# Nanobody variants against a bacterial translation elongation factor-like protein

The target was a translation elongation factor-like protein from bacteria.

Target sequence: MMETKIGVIDDFFAKINVVAIKLEGDISVGDTIHIKGHTTDITLAVDSMQVEHQSVQSAKKGDSIGIKINERARKDDIVYKVT

Starting nanobody, numbered sequentially along the chain: QLQLVESGGGLVQAGGSMRLSCAASGFDDFDDLGWHRQAPGKQRELVAKIYGDTADGDDSVKGRFTISRDNTKNTVYLQMNSLKVEDTAVYYCAALDSEDLTPDYYWGQGTQVTVSS

All structures and outcomes here are computed predictions, and none has been checked by experiment.

## CDR1 beside target A14 and K15

When D32E+L33I was introduced into the binder, the predicted complex was far tighter. D32 had hydrogen-bonded to the backbone of target A14 and K15 and rested against both residues. E32, longer by a methylene, kept those bonds and lay against target F13 instead. Position 33 made no lasting contact with either side chain.

Nearby, the binder's F30 backbone gained a hydrogen bond to target K15 and its D31 gained a salt bridge to the same lysine, while its P103 lost contact with target I16. The loop may have settled more favorably, though neither swap could take the credit alone. This mutant became the working design.

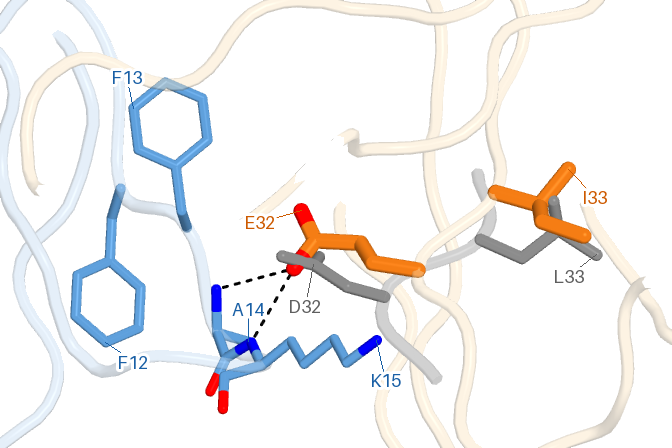
D32E+L33I is shown near target F12, F13, A14 and K15, with old side chains in gray, new ones in orange and target residues in blue. Dashes in these pictures mark polar contacts in a single prediction; only those that persist from model to model count as bonds in the text.

## Side chains of CDR3 and CDR2

L101N left the nanobody a far weaker binder in the prediction. In CDR3, L101 had nestled against target Q50 and G66, with a backbone hydrogen bond to Q50. The asparagine mutant could not be placed reliably on the target. Asparagine is close to leucine in size but polar, so the loss of nonpolar packing was a likely cause. The swap was dropped.

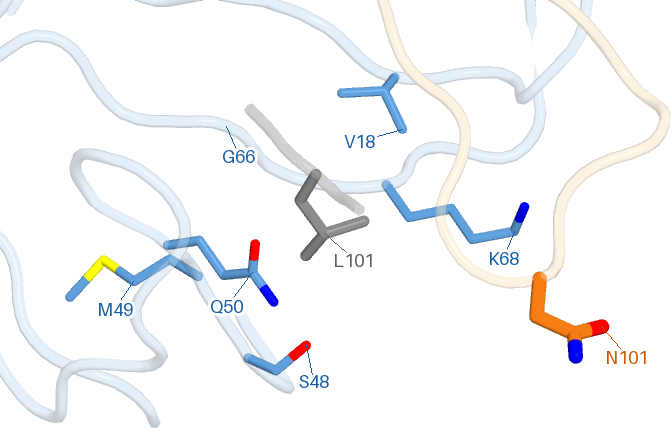
L101N is laid onto the earlier design's pose, near target V18, M49, Q50 and G66.

The Y51R mutant was predicted to be much less able to bind the target. The ring of Y51, in CDR2, had lain against target A14 and K15, and with arginine no dependable binding position emerged. Arginine probably lost the ring's packing while bringing a positive charge close to the target's lysine. The working design kept Y51.

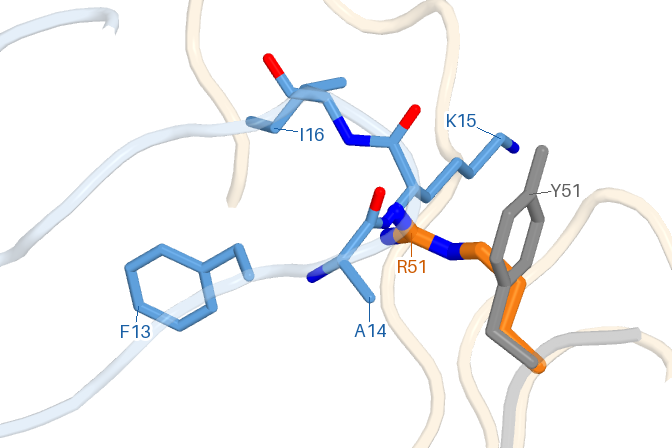
Y51R is overlaid on the earlier design's pose, beside target F13, A14, K15 and I16.

With T54D, also in CDR2, the modelled complex was tighter. T54 had only grazed target R72, whereas D54 formed a salt bridge with it, and the binder's E32 gained contact with target A14. Aspartate adds a negative charge with little change in bulk, which plausibly turned a marginal contact with the arginine into a useful one. T54D joined the working design.

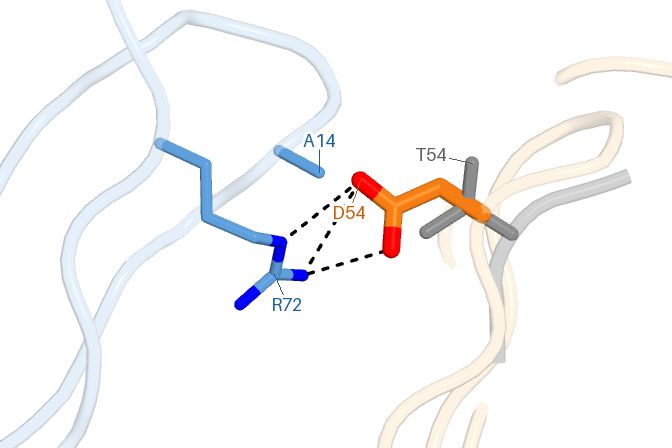
T54D is shown with target A14 and R72.

## CDR3 along target Q50 to H53

L101F+T102G made the nanobody a much weaker predicted binder. L101 had fitted against target V18, Q50 and G66. T102 had leaned on target Q50 and V51 and hydrogen-bonded with both the backbone and side chain of target H53. The mutant had no well-defined placement. A bulkier ring at 101 or the loss of a side chain at 102, with the flexibility that glycine brings, could each have been responsible. Neither swap was kept.

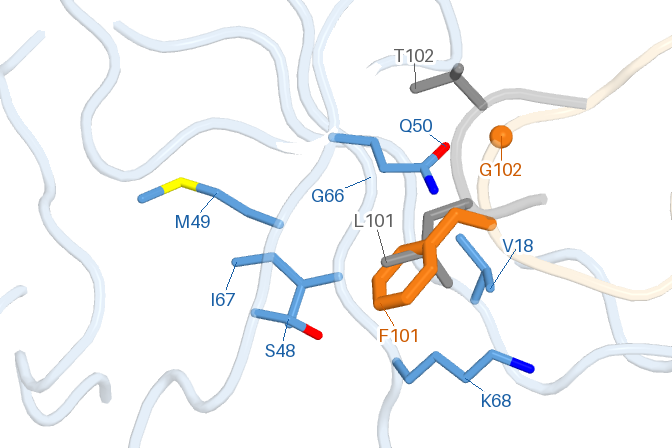
L101F+T102G is shown near target V18, M49, Q50, G66 and K68.

The D100E+L101I mutant was expected to be far less able to bind. D100 had touched and hydrogen-bonded to target H53, while L101 sat against target V18, Q50 and G66. Both swaps preserved chemical character, yet the mutant's position on the target became uncertain. Glutamate reaches farther than aspartate, and isoleucine branches closer to the backbone than leucine, so shape seemed to matter at one or both sites. The working design was unchanged.

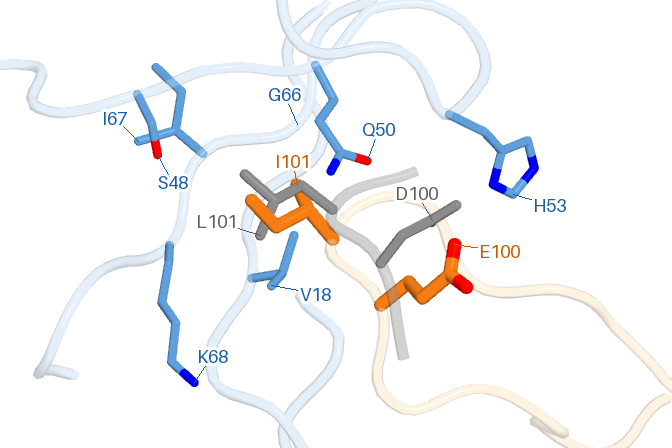
D100E+L101I is shown with target V18, Q50, H53 and G66.

When L101E+T102H was introduced, the computed complex was far weaker, with no trustworthy arrangement of the partners. Glutamate put a charge where leucine had met target V18 and G66, and taking a charge out of water is costly. Histidine put a larger ring where threonine had bonded to target H53. Either could have unseated the loop, and the pair was set aside.

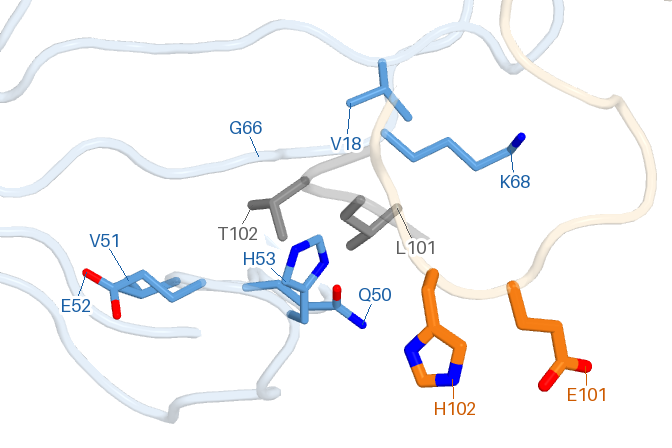
L101E+T102H is laid onto the earlier design's pose, near target V18, Q50, V51 and H53.

## CDR1 and CDR3 together

F30D+S98V left the nanobody a stronger predicted binder. In the working design, F30 had only brushed target K15, whereas D30 made a backbone hydrogen bond to it. Position 98 stayed peripheral, trading a faint contact with target I16 for one with target H53. The binder's E99 gained packing and a salt bridge with target K15.

There were apparent costs: binder E32 lost contact with target A14, binder Y105 lost its hydrogen bond to target D11, and framework D59 came near the like-charged target D76. More negative charge around target K15 may have outweighed these, although the swaps were not tested separately. Both were carried into the working design.

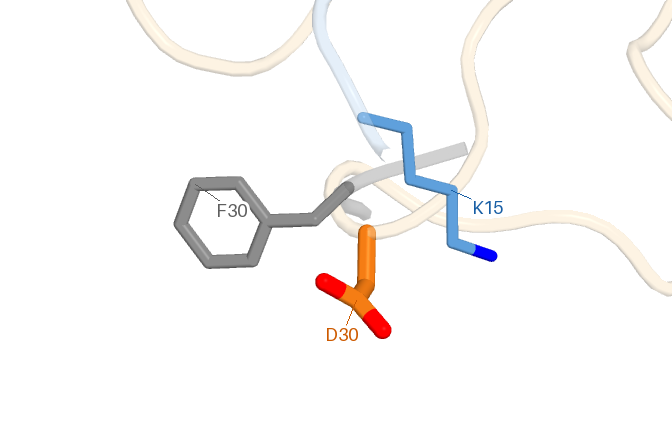
The F30D swap is shown beside target K15.

The E32D mutant was predicted to be far less able to bind the target. E32 had rested on target F13 while hydrogen-bonding to the backbone of target A14 and K15, and the aspartate mutant found no convincing fit. Since the charge was unchanged, glutamate's extra reach probably mattered, at least with the surrounding binder residues as they stood. E32 stayed.

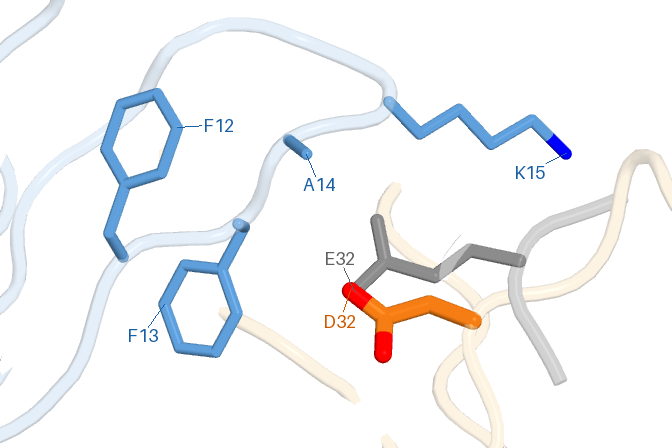
E32D is shown with target F12, F13, A14 and K15.

With E99T+L101N in CDR3, the modelled complex was much weaker. E99 had lain along target K15 and I16 and paired with the lysine's charge, while L101 had contacted target M49, Q50, G66 and K68. The mutant's geometry was too uncertain to read new contacts from it. Threonine cannot make a salt bridge, but L101N had already been damaging alone, so the cost of E99T remained unknown. Both swaps were discarded.

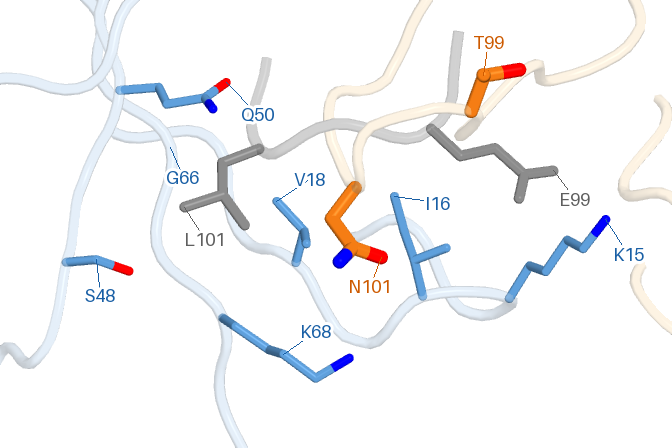
E99T+L101N is superimposed on the earlier design's pose, near target K15, I16, Q50 and G66.

E32D+I33L, which restored the starting residues at both positions, left a far weaker binder in the prediction. D32 held a hydrogen bond to the backbone of target A14 but lacked glutamate's bond to target K15 and its contact with target F13. Binder P103 moved off target I16, although binder Y105 regained its bond to target D11. The thinner contacts at 32 were consistent with the result for E32D alone. The working design retained E32 and I33.

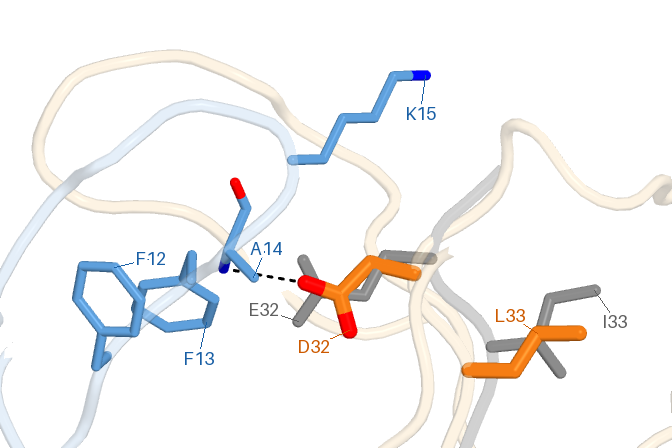
E32D+I33L is shown near target F12, F13, A14 and K15.

The V98L+T102D mutant was expected to be much less able to bind. V98 had scarcely reached target H53, whereas T102 had hydrogen-bonded to it and pressed against target Q50 and V51. No reliable complex emerged after the swaps. Replacing threonine's hydroxyl and methyl groups with a carboxylate seemed the likelier problem, but the larger residue at 98 could not be ruled out. Neither was adopted.

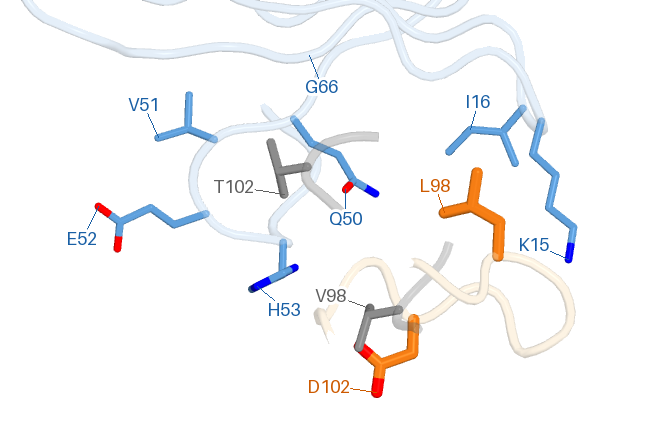
V98L+T102D is laid onto the earlier design's pose, with target I16, Q50, V51, E52 and H53.

When E32D+L96A was introduced, the predicted complex was about as tight as before. This time D32 touched target F13 and A14 and kept the hydrogen bonds to the backbone of target A14 and K15. In CDR3, A96 still met target F13 but lost leucine's contact with target I16.

Elsewhere, binder L46 gained contact with target K75, binder D54 settled against target R72, and the binder's A55 backbone bonded to target R74. Binder D56 lost its salt bridge to target R72, and binder E99 let go of target K15. A smaller residue at 96 may have allowed a shift that brought the shorter aspartate within reach, suggesting that a swap's cost can depend on its neighbors. With no clear gain, the working design stayed as it was.

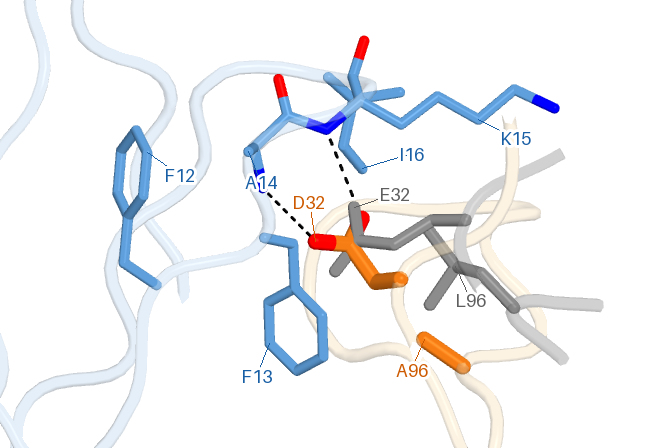
E32D+L96A is shown with target F13, A14, K15 and I16.

## The target's stretch from D11 to K15

K49G+Y105T left the nanobody a far weaker predicted binder. K49, in CDR2, had formed a salt bridge with target D11 and a hydrogen bond to the backbone of target F12. Y105, in CDR3, had lain against target F13. The mutant could not be positioned with any certainty. Because a charge pair and an aromatic contact were removed together, their contributions could not be separated. The pair was rejected.

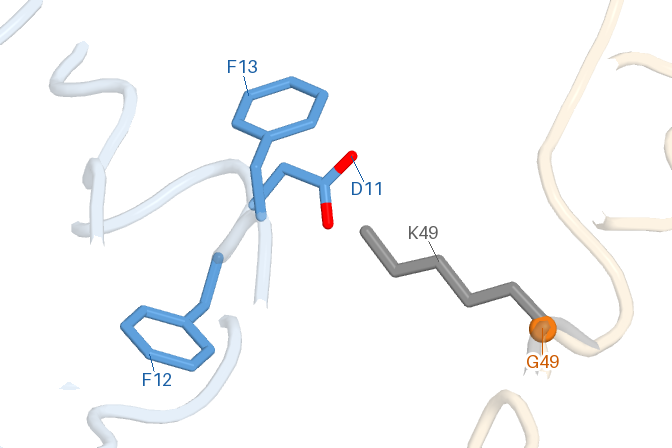
The K49G swap is overlaid on the earlier design's pose, beside target D11, F12 and F13.

The E32D+G52E mutant was predicted to be far less able to bind, and it had no clear binding orientation. E32 had engaged target F13, A14 and K15, while G52 in CDR2 had made no persistent contact. Shortening residue 32 had been enough for a large loss on its own, so this mutant said little about glutamate at 52, except that it offered no rescue. Neither swap was kept.

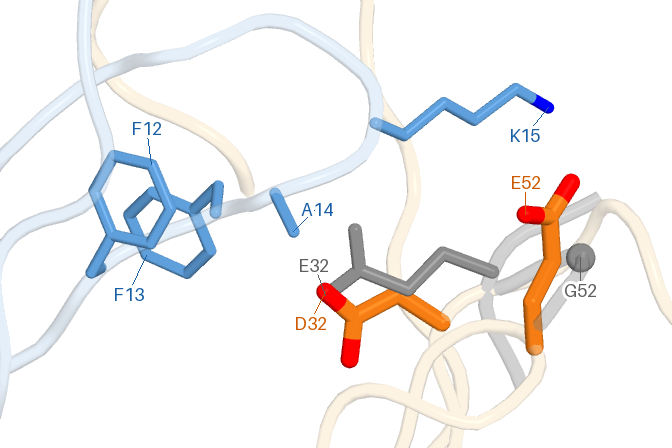
E32D+G52E is shown near target F12, F13, A14 and K15.

## Packing surfaces of CDR3 and CDR2

When L101N was introduced alone into the current working design, the computed complex was again far weaker. L101 had been lodged against target M49, Q50, G66 and K68, and asparagine left no credible bound arrangement. The swaps adopted since its first test apparently could not compensate for losing this nonpolar side chain. L101 remained.

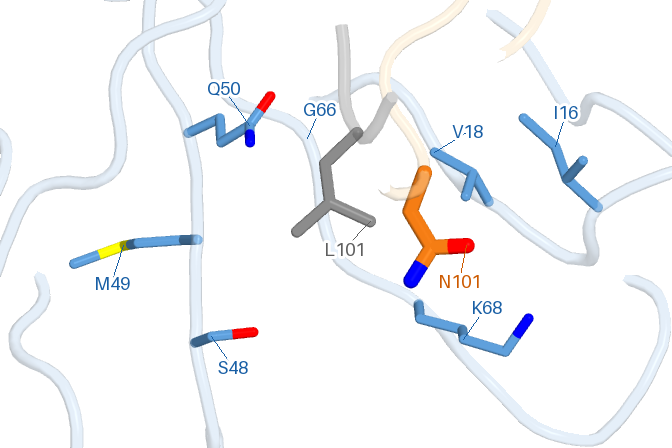
L101N is laid onto the earlier design's pose, among target V18, M49, Q50, G66 and K68.

L101Y made the nanobody a much weaker binder in the model. Tyrosine kept the backbone hydrogen bond to target Q50 and the contacts with target Q50, G66 and K68, and it exchanged target M49 for V18 and I67. Binder V98 gained contact with target K15 and I16, and binder T102 gained packing against target H53.

However, binder E32 came off target F13, binder L96 came off target I16, and binder D56 lost its salt bridge to target R74. Accommodating the ring may have displaced the rest of the interface, though the contacts alone did not explain so large a drop. The swap was not kept.

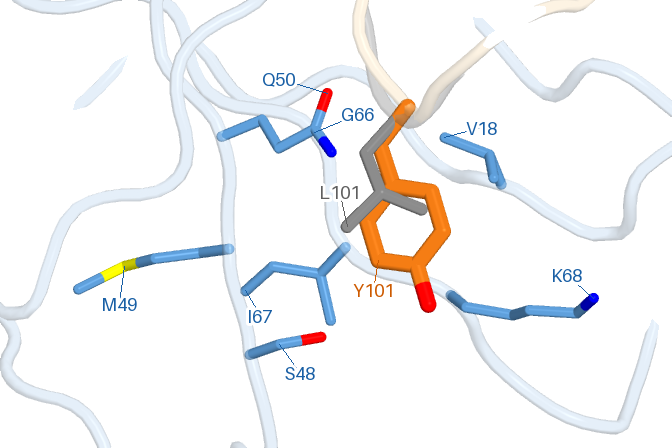
L101Y is shown with target V18, M49, Q50, G66, I67 and K68.

The Y51W+D100Y mutant was expected to be far less able to bind the target. Y51 had rested on target A14 and K15, and D100 had touched target Q50 and H53 while hydrogen-bonding to the histidine. The mutant's placement was unresolved. Both swaps added bulk, so crowding at either site was plausible, as was the loss of aspartate's hydrogen bond. The working design was left alone.

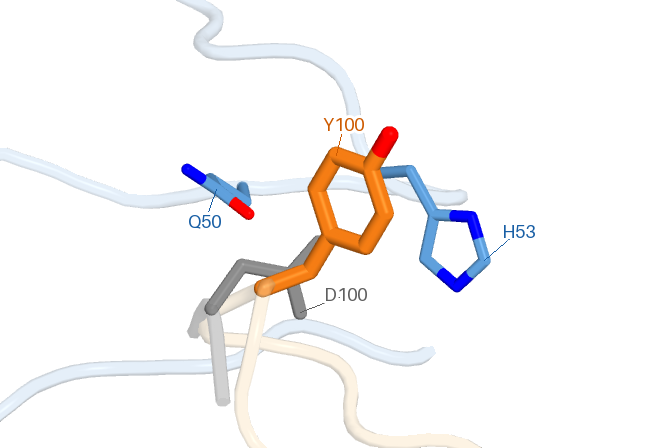
The D100Y swap is shown beside target Q50 and H53.

With L96E, the modelled complex was far weaker. L96 had sat against the nonpolar target residues F13 and I16. E96 still touched target F13 but brought its negative charge close to target D11. Binder D31 and E99 both lost their salt bridges to target K15, while binder L46 gained contact with target D11 and K75, and binder D54 gained packing against target R72. Charge repulsion and a poorer match to the nonpolar surface were the likely costs. The swap was dropped.

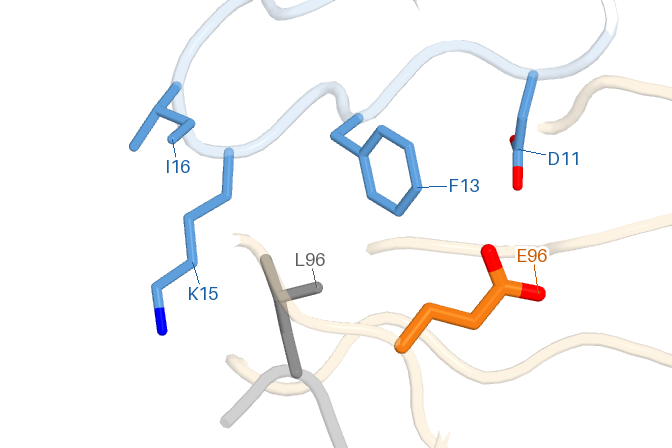
L96E is shown with target D11, F13, K15 and I16.

## The whole interface

The best design overall carried F30D+D32E+L33I+T54D+S98V. It was predicted to bind far better than the starting nanobody, and its interface was modelled with confidence.

Final sequence: QLQLVESGGGLVQAGGSMRLSCAASGFDDDDEIGWHRQAPGKQRELVAKIYGDDADGDDSVKGRFTISRDNTKNTVYLQMNSLKVEDTAVYYCAALDVEDLTPDYYWGQGTQVTVSS

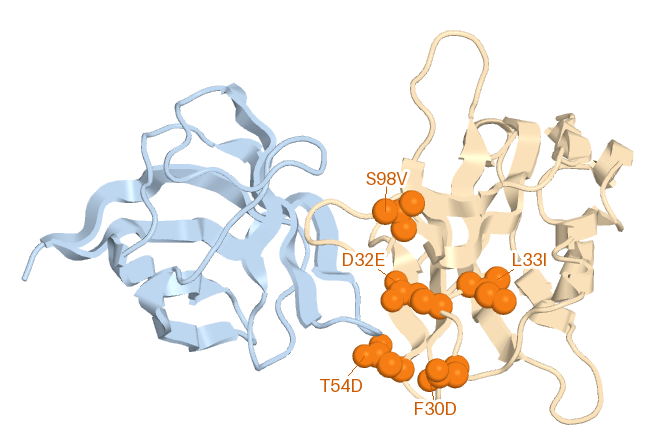
The whole final complex is shown with the target in pale blue, the binder in pale orange and the side chains that differ from the start as orange spheres.

The predictions favored acidic binder residues facing the target's basic ones: D30, D31 and E99 around target K15, and D54 and D56 toward target R72 and R74. Binder K49 supplied the opposite pairing with target D11. At binder position 32, glutamate was preferred for reaching target F13 and the neighboring backbone, and aspartate matched it only alongside L96A.

Among these charges, the favored designs kept closely fitted side chains. Binder L96, P103 and Y105 covered target F13, binder Y51 lay on target A14 and K15, and binder L101 sat against target Q50 and G66. Small polar residues, binder D100 and T102, hydrogen-bonded to target H53, though they were only ever swapped together with other positions. The predictions argued most directly against a positive charge at 51, a negative charge at 96, and either a polar amide or a bulky aromatic ring in place of leucine at 101.